# Side-chain replacements in a minibinder for a cupin

A tyrosine, set in a strand near several histidines, is the most distinctive residue of this site on a cupin from *Natronobacterium gregoryi*.

Target sequence: MPDPEPLLRSSEEIEYESVDAADGLQKGVLLDDSHGAPNFALRRFVLEPGTDVPAHTNEVEHEQYVLEGEYTVGIGDEEYELSAGDSLLVPAGTVHWYRNESDNPGAFLCAVPNGDDEIVLQDSQ

Starting binder: QERYRRMSREEYRRMMAELEREIRAAGYTREEVKRARENPNATEEQRELRERFMLIQFAYYGI

The predicted pose of the binder on its target:
Amino acid sequence: MPDPEPLLRSSEEIEYESVDAADGLQKGVLLDDSHGAPNFALRRFVLEPGTDVPAHTNEVEHEQYVLEGEYTVGIGDEEYELSAGDSLLVPAGTVHWYRNESDNPGAFLCAVPNGDDEIVLQDSQ
Amino acid sequence: QERYRRMSREEYRRMMAELEREIRAAGYTREEVKRARENPNATEEQRELRERFMLIQFAYYGI
């Protein structure tokens, strides 16, 4: 089997997909195991104005860095107002949601472990 | 309380195709199902279909 090779992906190569179940949320996979990165996936999410991502849990942790905009995240019983440059940890199994009530897009990088995960939806608010 | 594991693209396409067929067979549109939470007149069936839609989406995209 050939060894993994260095890889550069330009911003124009990233195919963003809308997450229809969360109107206004877009996901771009920057690098993951399909690109030869074995340990975690690096993703960029865009939250268009008005985006509301319903509460849910993941079996794995999410590590995030805010790239642009201002938006709100709920984690457990806490709410945080985020802005560009902030770092965020969503611990494994912790209920979280996102809301962009501003007039501008938000965006964040997200690192998650490769491999299995399990999603559980919470009751709607 | 349903829970879904992370999904491959092939499995996602298959599960979404099955869901779309069920939505159509029940006489709904995808948009009606997506908005079932905001619709006070939504049937129990519409709400269940929405939950499956959200689980499939979240499990595939890794939200």
């Amino acid at each position: 089997m050939p060894d993994p090779e260095p890889l550069l992906r330009s911003s124009e190569e990233i195919e963003y997909e809308s997450v229809d179940a969360a109107d206004g949320l877009q996901k771009g996979v920057l690098l993951d195991d399909s690109h030869g990165a074995p340990n975690f996936a690096l993703r960029r999410f865009v939250l268009e104005p008005g985006t509301d991502v319903p509460a849910h849990t993941n079996e794995v942790e999410h590590e995030q860095y805010v790239l642009e905009g201002e938006y709100t995240v709920g984690i457990g019983d806490e709410e945080y107002e985020l802005s560009a440059g902030d770092s965020l940890l969503v611990p494994a199994g912790t209920v979280h949601w996102y809301r962009n009530e501003s007039d501008n897009p938000g965006a964040f990088l997200c690192a998650v472990p490769n491999g299995d995960d399990e999603i559980v939806l919470q009751d709607s608010q | 309380q349903e829970r879904y594991r992370r999904m491959s693209r092939e499995e996602y396409r298959r599960m979404m195709a099955e869901l779309e067929r069920e939505i159509r067979a029940a006489g709904y549109t995808r948009e009606e199902v997506k908005r079932a939470r905001e619709n006070p007149n939504a049937t129990e069936e519409q709400r269940e279909l929405r939950e499956r839609f959200m689980l499939i989406q979240f499990a595939y995209y890794g939200i």

That tyrosine is target Tyr98. The starting binder pairs a short strand with target Asp117 to Ile119 and lays its third helix across target Val19, Ala21 and Leu121. All structures and outcomes here are computed at a modelled interface, not measured.

Each variant is made from, and compared with, the best design so far, called the parent. Residues belong to the binder unless labelled as the target's.

## Variant 1

What follows from p.Glu2Leu/p.Gln57Asn, in the opening loop and third helix?

Result: Predicted binding is about the same, and the parent stays. Asn57, a shorter amide, keeps the hydrogen bonds to the backbone of target Asp20 and Ala21. Position 2 only grazes the target with either side chain.

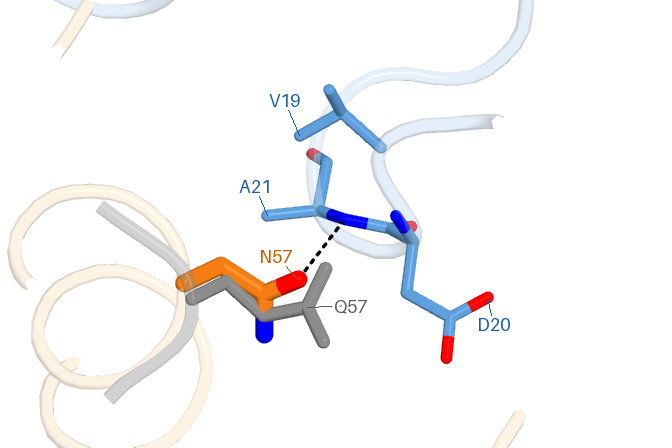
The replacement p.Gln57Asn, old side chain gray and new orange, beside target Val19, Asp20 and Ala21 in blue. These views use one predicted model apiece and draw its polar contacts as dashes; the text follows the consensus of the predictions, so the two can differ.

## Variant 2

How does p.Tyr61Trp fare at the end of the third helix?

Result: It is predicted to diminish binding and is dropped. Tyr61 hydrogen-bonds to target Glu17 and rests against target Val19 and Lys27. The variant cannot be placed reliably, so crowding by the larger ring is only a possibility.

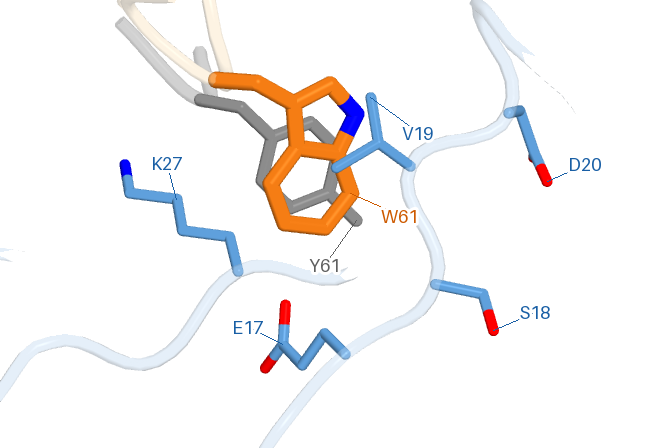
The site of p.Tyr61Trp, with target Glu17, Val19 and Lys27.

## Variant 3

Does p.Lys34Arg, in the second helix, matter?

Result: Expected affinity is essentially unchanged, so lysine stays. Arginine preserves the salt bridge to target Asp23 and trades a hydrogen bond to the backbone of target Asp20 for packing. Either positive side chain seems to suit this acidic loop.

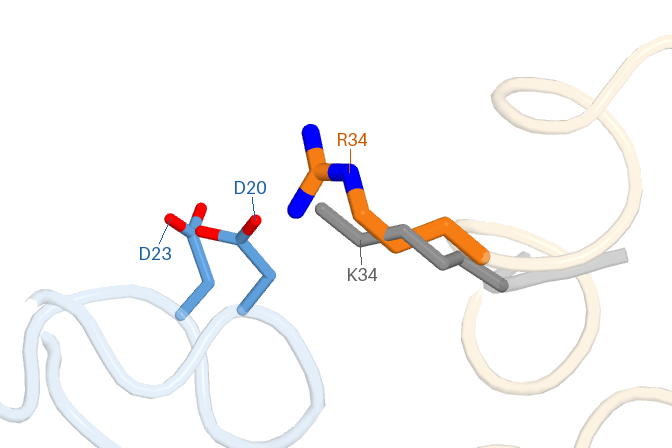
A view of p.Lys34Arg near target Asp20 and Asp23.

## Variant 4

What happens when p.Gln57Glu turns an amide into an acid?

Result: The variant ties with the parent in silico and is not kept. Glu57 still hydrogen-bonds to the backbone of target Asp20 and Ala21. Glutamine, asparagine and glutamate all offer an acceptor oxygen, which may be what counts.

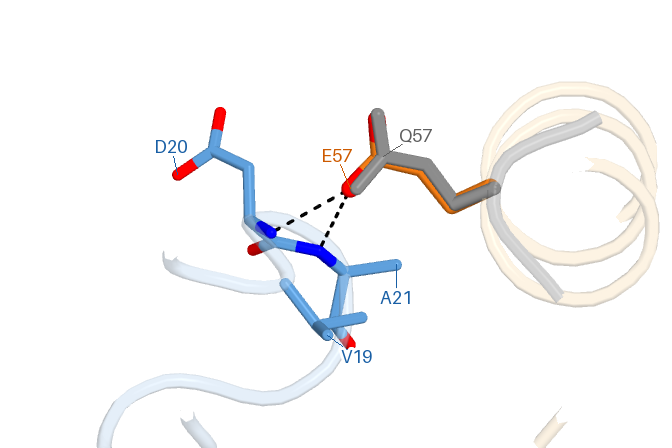
Target Val19, Asp20 and Ala21 around p.Gln57Glu.

## Variant 5

What does p.Met54Phe/p.Ile63Glu do in the third helix and at the C-terminus?

Result: Predicted binding is weaker, and the parent stands. Met54 lies against target Ala21, Pro54 and Leu121, and Ile63 against target Val19 and Phe45. A rigid ring or a charge could disturb these nonpolar patches, but the variant has no dependable modelled arrangement to show which.

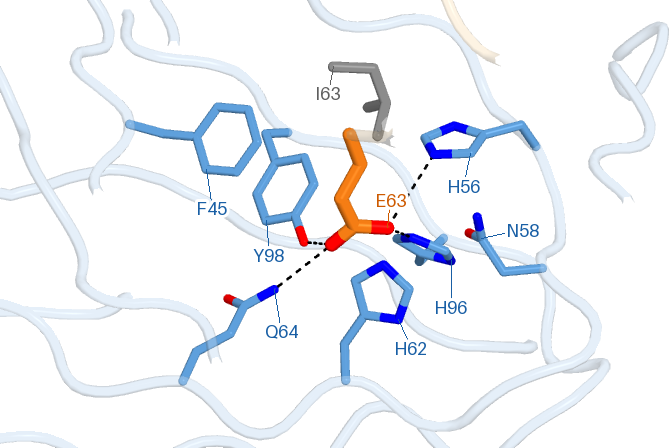
The replacement p.Ile63Glu among target Phe45, His56, His62, His96 and Tyr98.

## Variant 6

How does p.Arg3Tyr/p.Met54Arg, in the strand and third helix, compare?

Result: It is expected to reduce affinity sharply and is discarded. Tyrosine cannot reproduce the salt bridge from Arg3 to target Glu118, and Arg54 brings charge to a nonpolar patch. Either could contribute, though the binder's placement is uncertain.

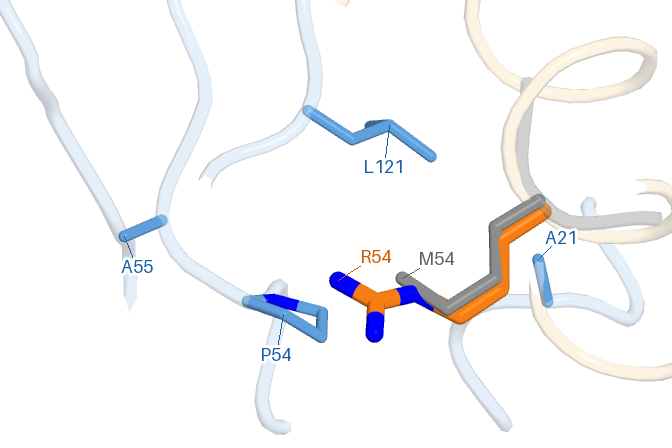
A close-up of p.Met54Arg with target Ala21, Pro54 and Leu121.

## Variant 7

What is the effect of p.Glu51Arg/p.Tyr60Phe, both in the third helix?

Result: The pair is predicted to boost binding and is carried forward. Position 51 still leans on target Leu121, and position 60 still only brushes target Glu17 and Lys27. These contacts do not explain the gain, although reversing a negative charge may suit so acidic a target.

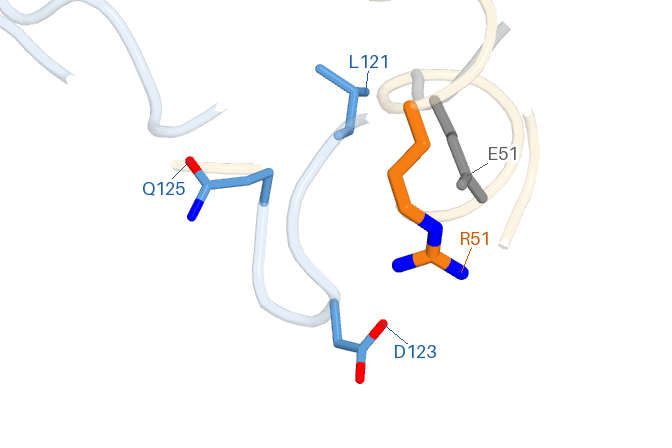
The site of p.Glu51Arg, with target Leu121, Asp123 and Gln125.

## Variant 8

What comes of p.Gln1Tyr/p.Phe53Leu, at the N-terminus and in the third helix?

Result: This variant underperforms in silico and is set aside. Gln1 rests on target Val120, whereas Tyr1 finds no lasting partner. The smaller Leu53 gives up the ring's packing against target Asp20 and Ala21. The two losses cannot be separated here.

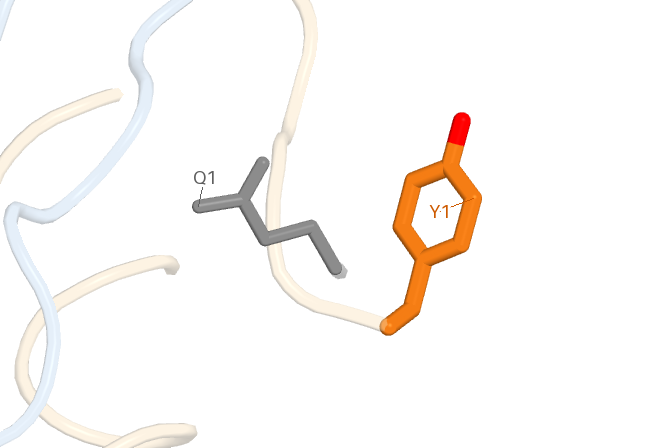
The replacement p.Gln1Tyr, with the old binder laid onto the new pose.

## Variant 9

What if p.Phe58Leu/p.Tyr61Met makes two aromatic positions in the third helix aliphatic?

Result: Predicted binding is stronger, giving a new parent. Leu58 keeps target Pro54 and His56 from phenylalanine's broader footprint. Met61 loses the hydrogen bond to target Glu17 but reaches target Leu25 and Gln26 while retaining target Val19 and Lys27. Slimmer side chains may seat the helix better, though neither replacement can be credited alone.

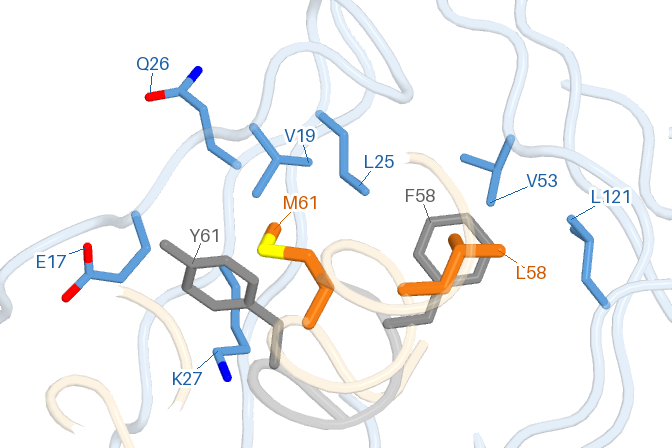
The pair p.Phe58Leu/p.Tyr61Met with target Val19, Leu25, Lys27, Val53 and Leu121.

## Variant 10

How does p.Tyr4Arg/p.Arg51Lys perform in the strand and third helix?

Result: It is expected to reduce affinity, so neither replacement stays. Arg4 maintains backbone pairing with target Ile119, but Lys51 lets go of target Leu121. Binder Arg6 also ends up near target Arg43, where like charges may repel.

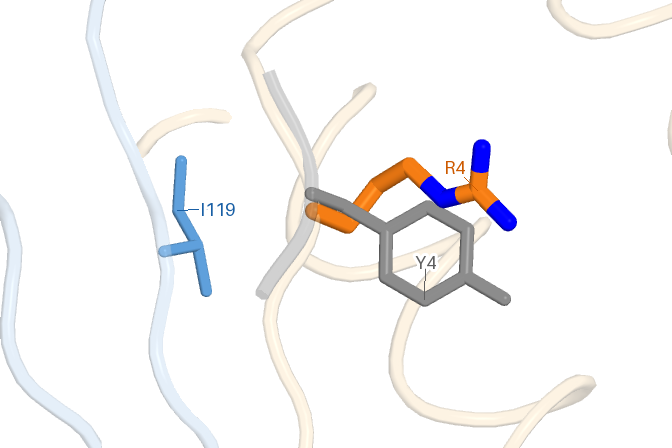
A view of p.Tyr4Arg beside target Ile119.

## Variant 11

What does p.Met54Gln, a polar side chain of similar length, do?

Result: It is predicted to diminish binding, and methionine remains. Gln54 loses target Ala21 and merely skims target Pro54 and Leu121, while binder Lys34 loses its salt bridge. This single replacement suggests that the patch prefers a flexible nonpolar chain, consistent with the phenylalanine and arginine variants.

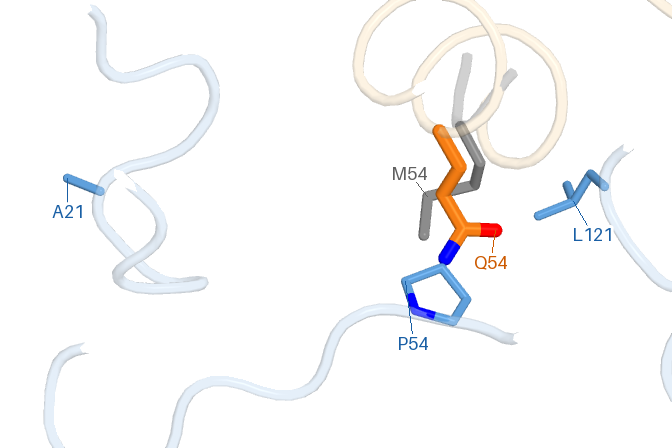
Target Ala21, Pro54 and Leu121 around p.Met54Gln.

## Variant 12

What follows from p.Arg37Ala/p.Phe60Tyr, in the second and third helices?

Result: The pair underperforms in silico and is dropped. Alanine cannot supply arginine's hydrogen bond to the backbone of target Ser124 or its packing against target Gln125. Tyr60 keeps phenylalanine's contacts and adds a hydrogen bond to target Glu17.

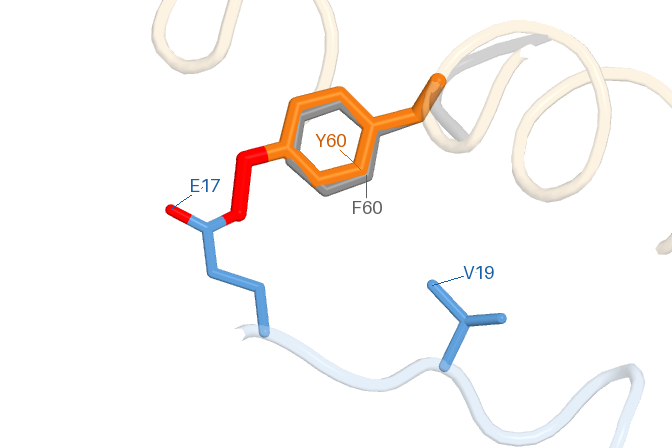
The replacement p.Phe60Tyr near target Glu17 and Val19.

## Variant 13

How does p.Arg5Phe/p.Ala59Ile, in the strand and third helix, fare?

Result: Predicted binding is weaker, so the parent holds. Phe5 touches target Asp116 but cannot form arginine's salt bridge with it. Ile59 meets target Ile119 as alanine does, yet binder Tyr4 loses its backbone pairing there. Lost charge or added bulk may unsettle the strand.

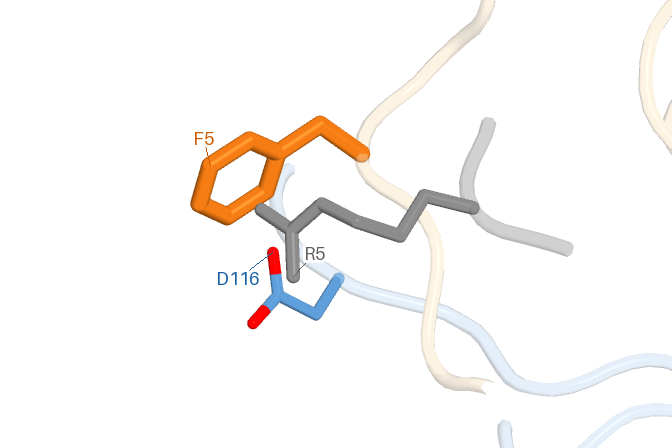
A close-up of p.Arg5Phe and target Asp116, with the old binder laid onto the new pose.

## Variant 14

What does p.Phe60Tyr do by itself?

Result: Expected affinity hardly moves, and phenylalanine stays. The added hydroxyl hydrogen-bonds to target Glu17, perhaps only repaying the cost of shedding water. This points to p.Arg37Ala as the likely liability in variant 12.

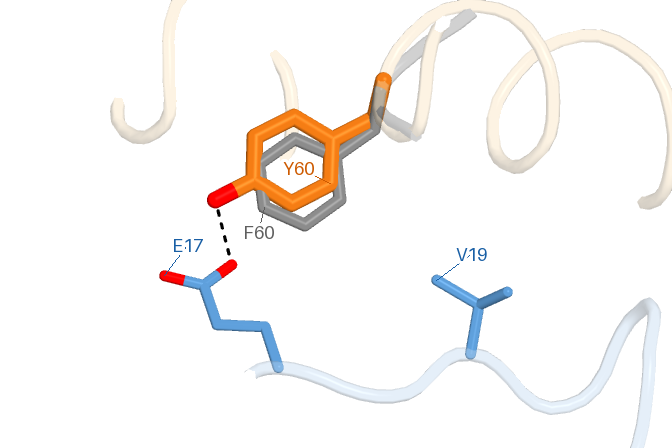
Target Glu17 and Val19 beside p.Phe60Tyr.

## Variant 15

What happens when p.Leu55Ala shortens a side chain in the third helix?

Result: It is expected to enhance affinity and joins the parent. Leucine presses against target Ile119, Val120 and Leu121, while alanine scarcely reaches the last. Elsewhere, Arg37 gains a hydrogen bond to target Gln125 and Met61 meets target Glu17. Less bulk may let the surrounding interface settle.

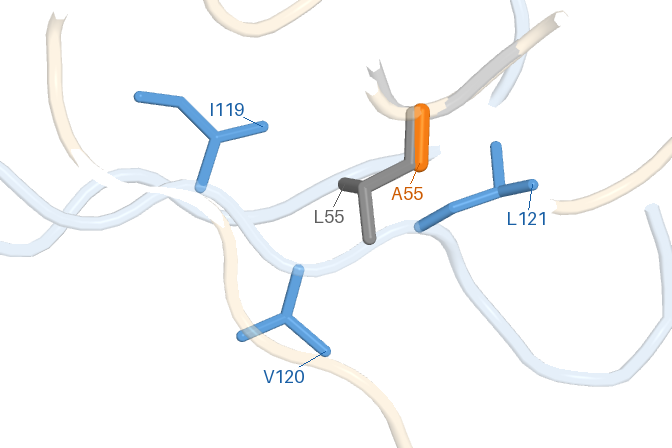
The site of p.Leu55Ala, with target Ile119, Val120 and Leu121.

## Variant 16

How does p.Arg37Tyr/p.Phe53Leu/p.Ala55Val, spanning the second and third helices, compare?

Result: Predicted binding is far weaker, and none is kept. Tyr37 loses arginine's hold on target Ser124 and Gln125, and Leu53 leaves target Asp20. Val55 restores packing against target Leu121. Earlier variants cast suspicion on both losing Arg37 and enlarging position 55, but their shares are unknown.

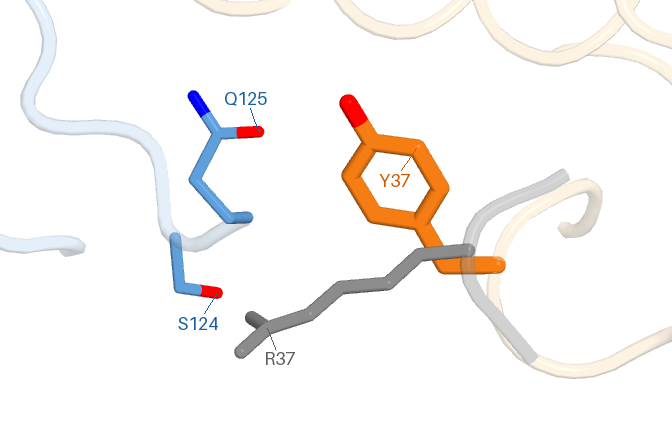
A view of p.Arg37Tyr with target Ser124 and Gln125.

## Variant 17

Does p.Leu58Met, in the third helix, make a difference?

Result: It underperforms in silico, so leucine remains. Methionine keeps target Pro54 and His56 and adds target Ala21. However, Arg37, Arg51 and Met61 each give up an interaction, suggesting that the longer chain shifts the binder's fit.

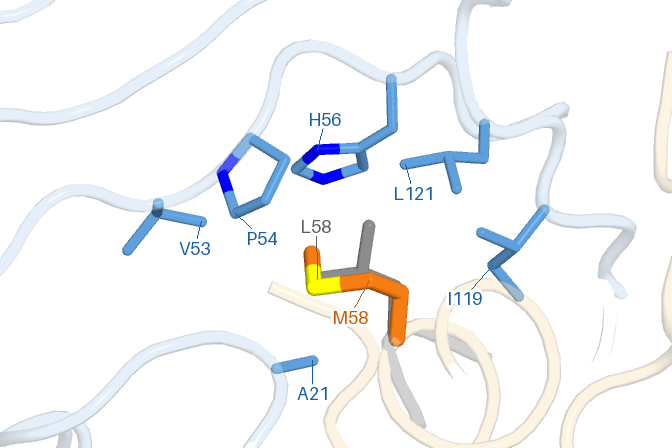
The replacement p.Leu58Met among target Ala21, Pro54, His56 and Leu121.

## Variant 18

What comes of p.Arg50Lys/p.Ala59Ser, both in the third helix?

Result: The pair is predicted to diminish binding greatly and is discarded. Lys50 lacks arginine's hydrogen bond to the backbone of target Gln125, and Arg37 loses its own bonds to that tail. Ser59 still touches target Ile119, now bringing a hydroxyl to a nonpolar neighbour. Either replacement could be responsible.

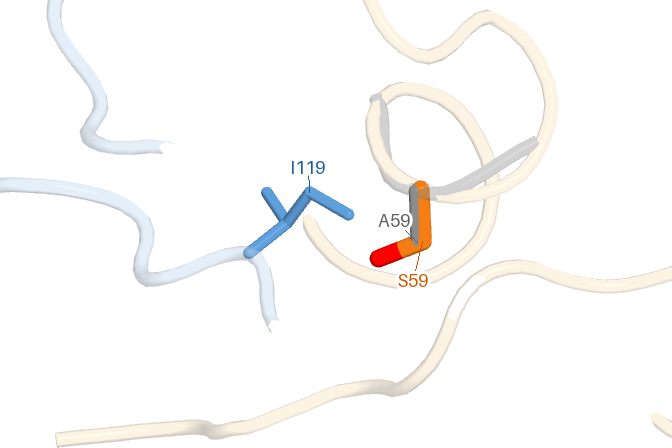
A close-up of p.Ala59Ser beside target Ile119.

## Variant 19

What is the effect of p.Gln1Ser/p.Glu2Val/p.Phe53Leu, in the opening loop and third helix?

Result: The variant outperforms the parent in silico and replaces it. Ser1 trades packing for a hydrogen bond to target Asp123, and Val2, a strand-favoring residue, gains backbone pairing with target Leu121. Arg5 adds a salt bridge to target Glu59. Leu53 hardly reaches target Asp20 and also appears in two losing variants, so the N-terminal pair is a plausible but unproven source of the gain.

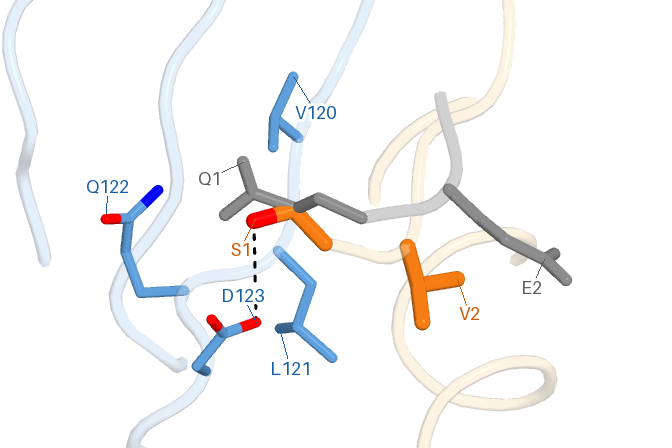
The pair p.Gln1Ser/p.Glu2Val along target Val120, Leu121, Gln122 and Asp123.

## What this target wants

Variant 19 is the best design overall, with far stronger predicted binding than the start. It carries p.Gln1Ser/p.Glu2Val/p.Glu51Arg/p.Phe53Leu/p.Leu55Ala/p.Phe58Leu/p.Tyr60Phe/p.Tyr61Met.

Final binder: SVRYRRMSREEYRRMMAELEREIRAAGYTREEVKRARENPNATEEQRELRRRLMAIQLAFMGI

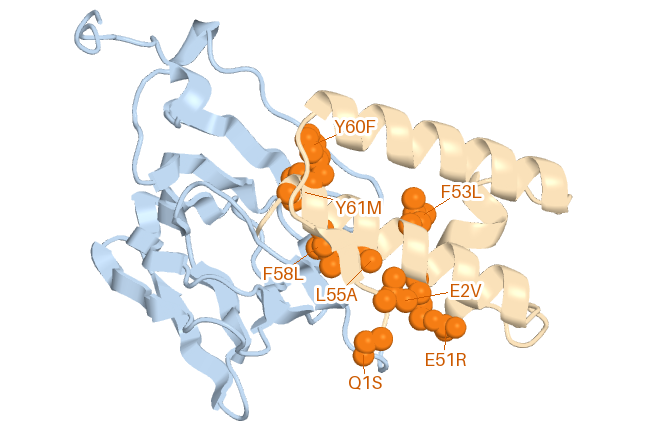
The whole final complex, target pale blue and binder pale orange, with side chains that differ from the start as orange spheres.

The predictions favor an N-terminal segment that pairs with the backbone of target Asp117, Ile119 and Leu121, with arginines at 3, 5 and 6 meeting nearby acids. They also favor arginines at 37, 50 and 51 along the target's C-terminal stretch.

On the third helix, they favor moderate nonpolar side chains at Met54, Leu58 and Met61, with small alanines at 55 and 59. Beyond it, Ile63 nestles against target Phe45, Tyr98 and Phe108. Position 57 accepts several hydrogen-bond acceptors, 34 takes lysine or arginine, and 60 takes phenylalanine or tyrosine.

Single replacements argue against glutamine at 54, leucine at 55, methionine at 58 and tryptophan at 61. Combined replacements caution, less directly, against an acidic side chain at 63 and against giving up arginine at 3, 5, 37, 50 or 51.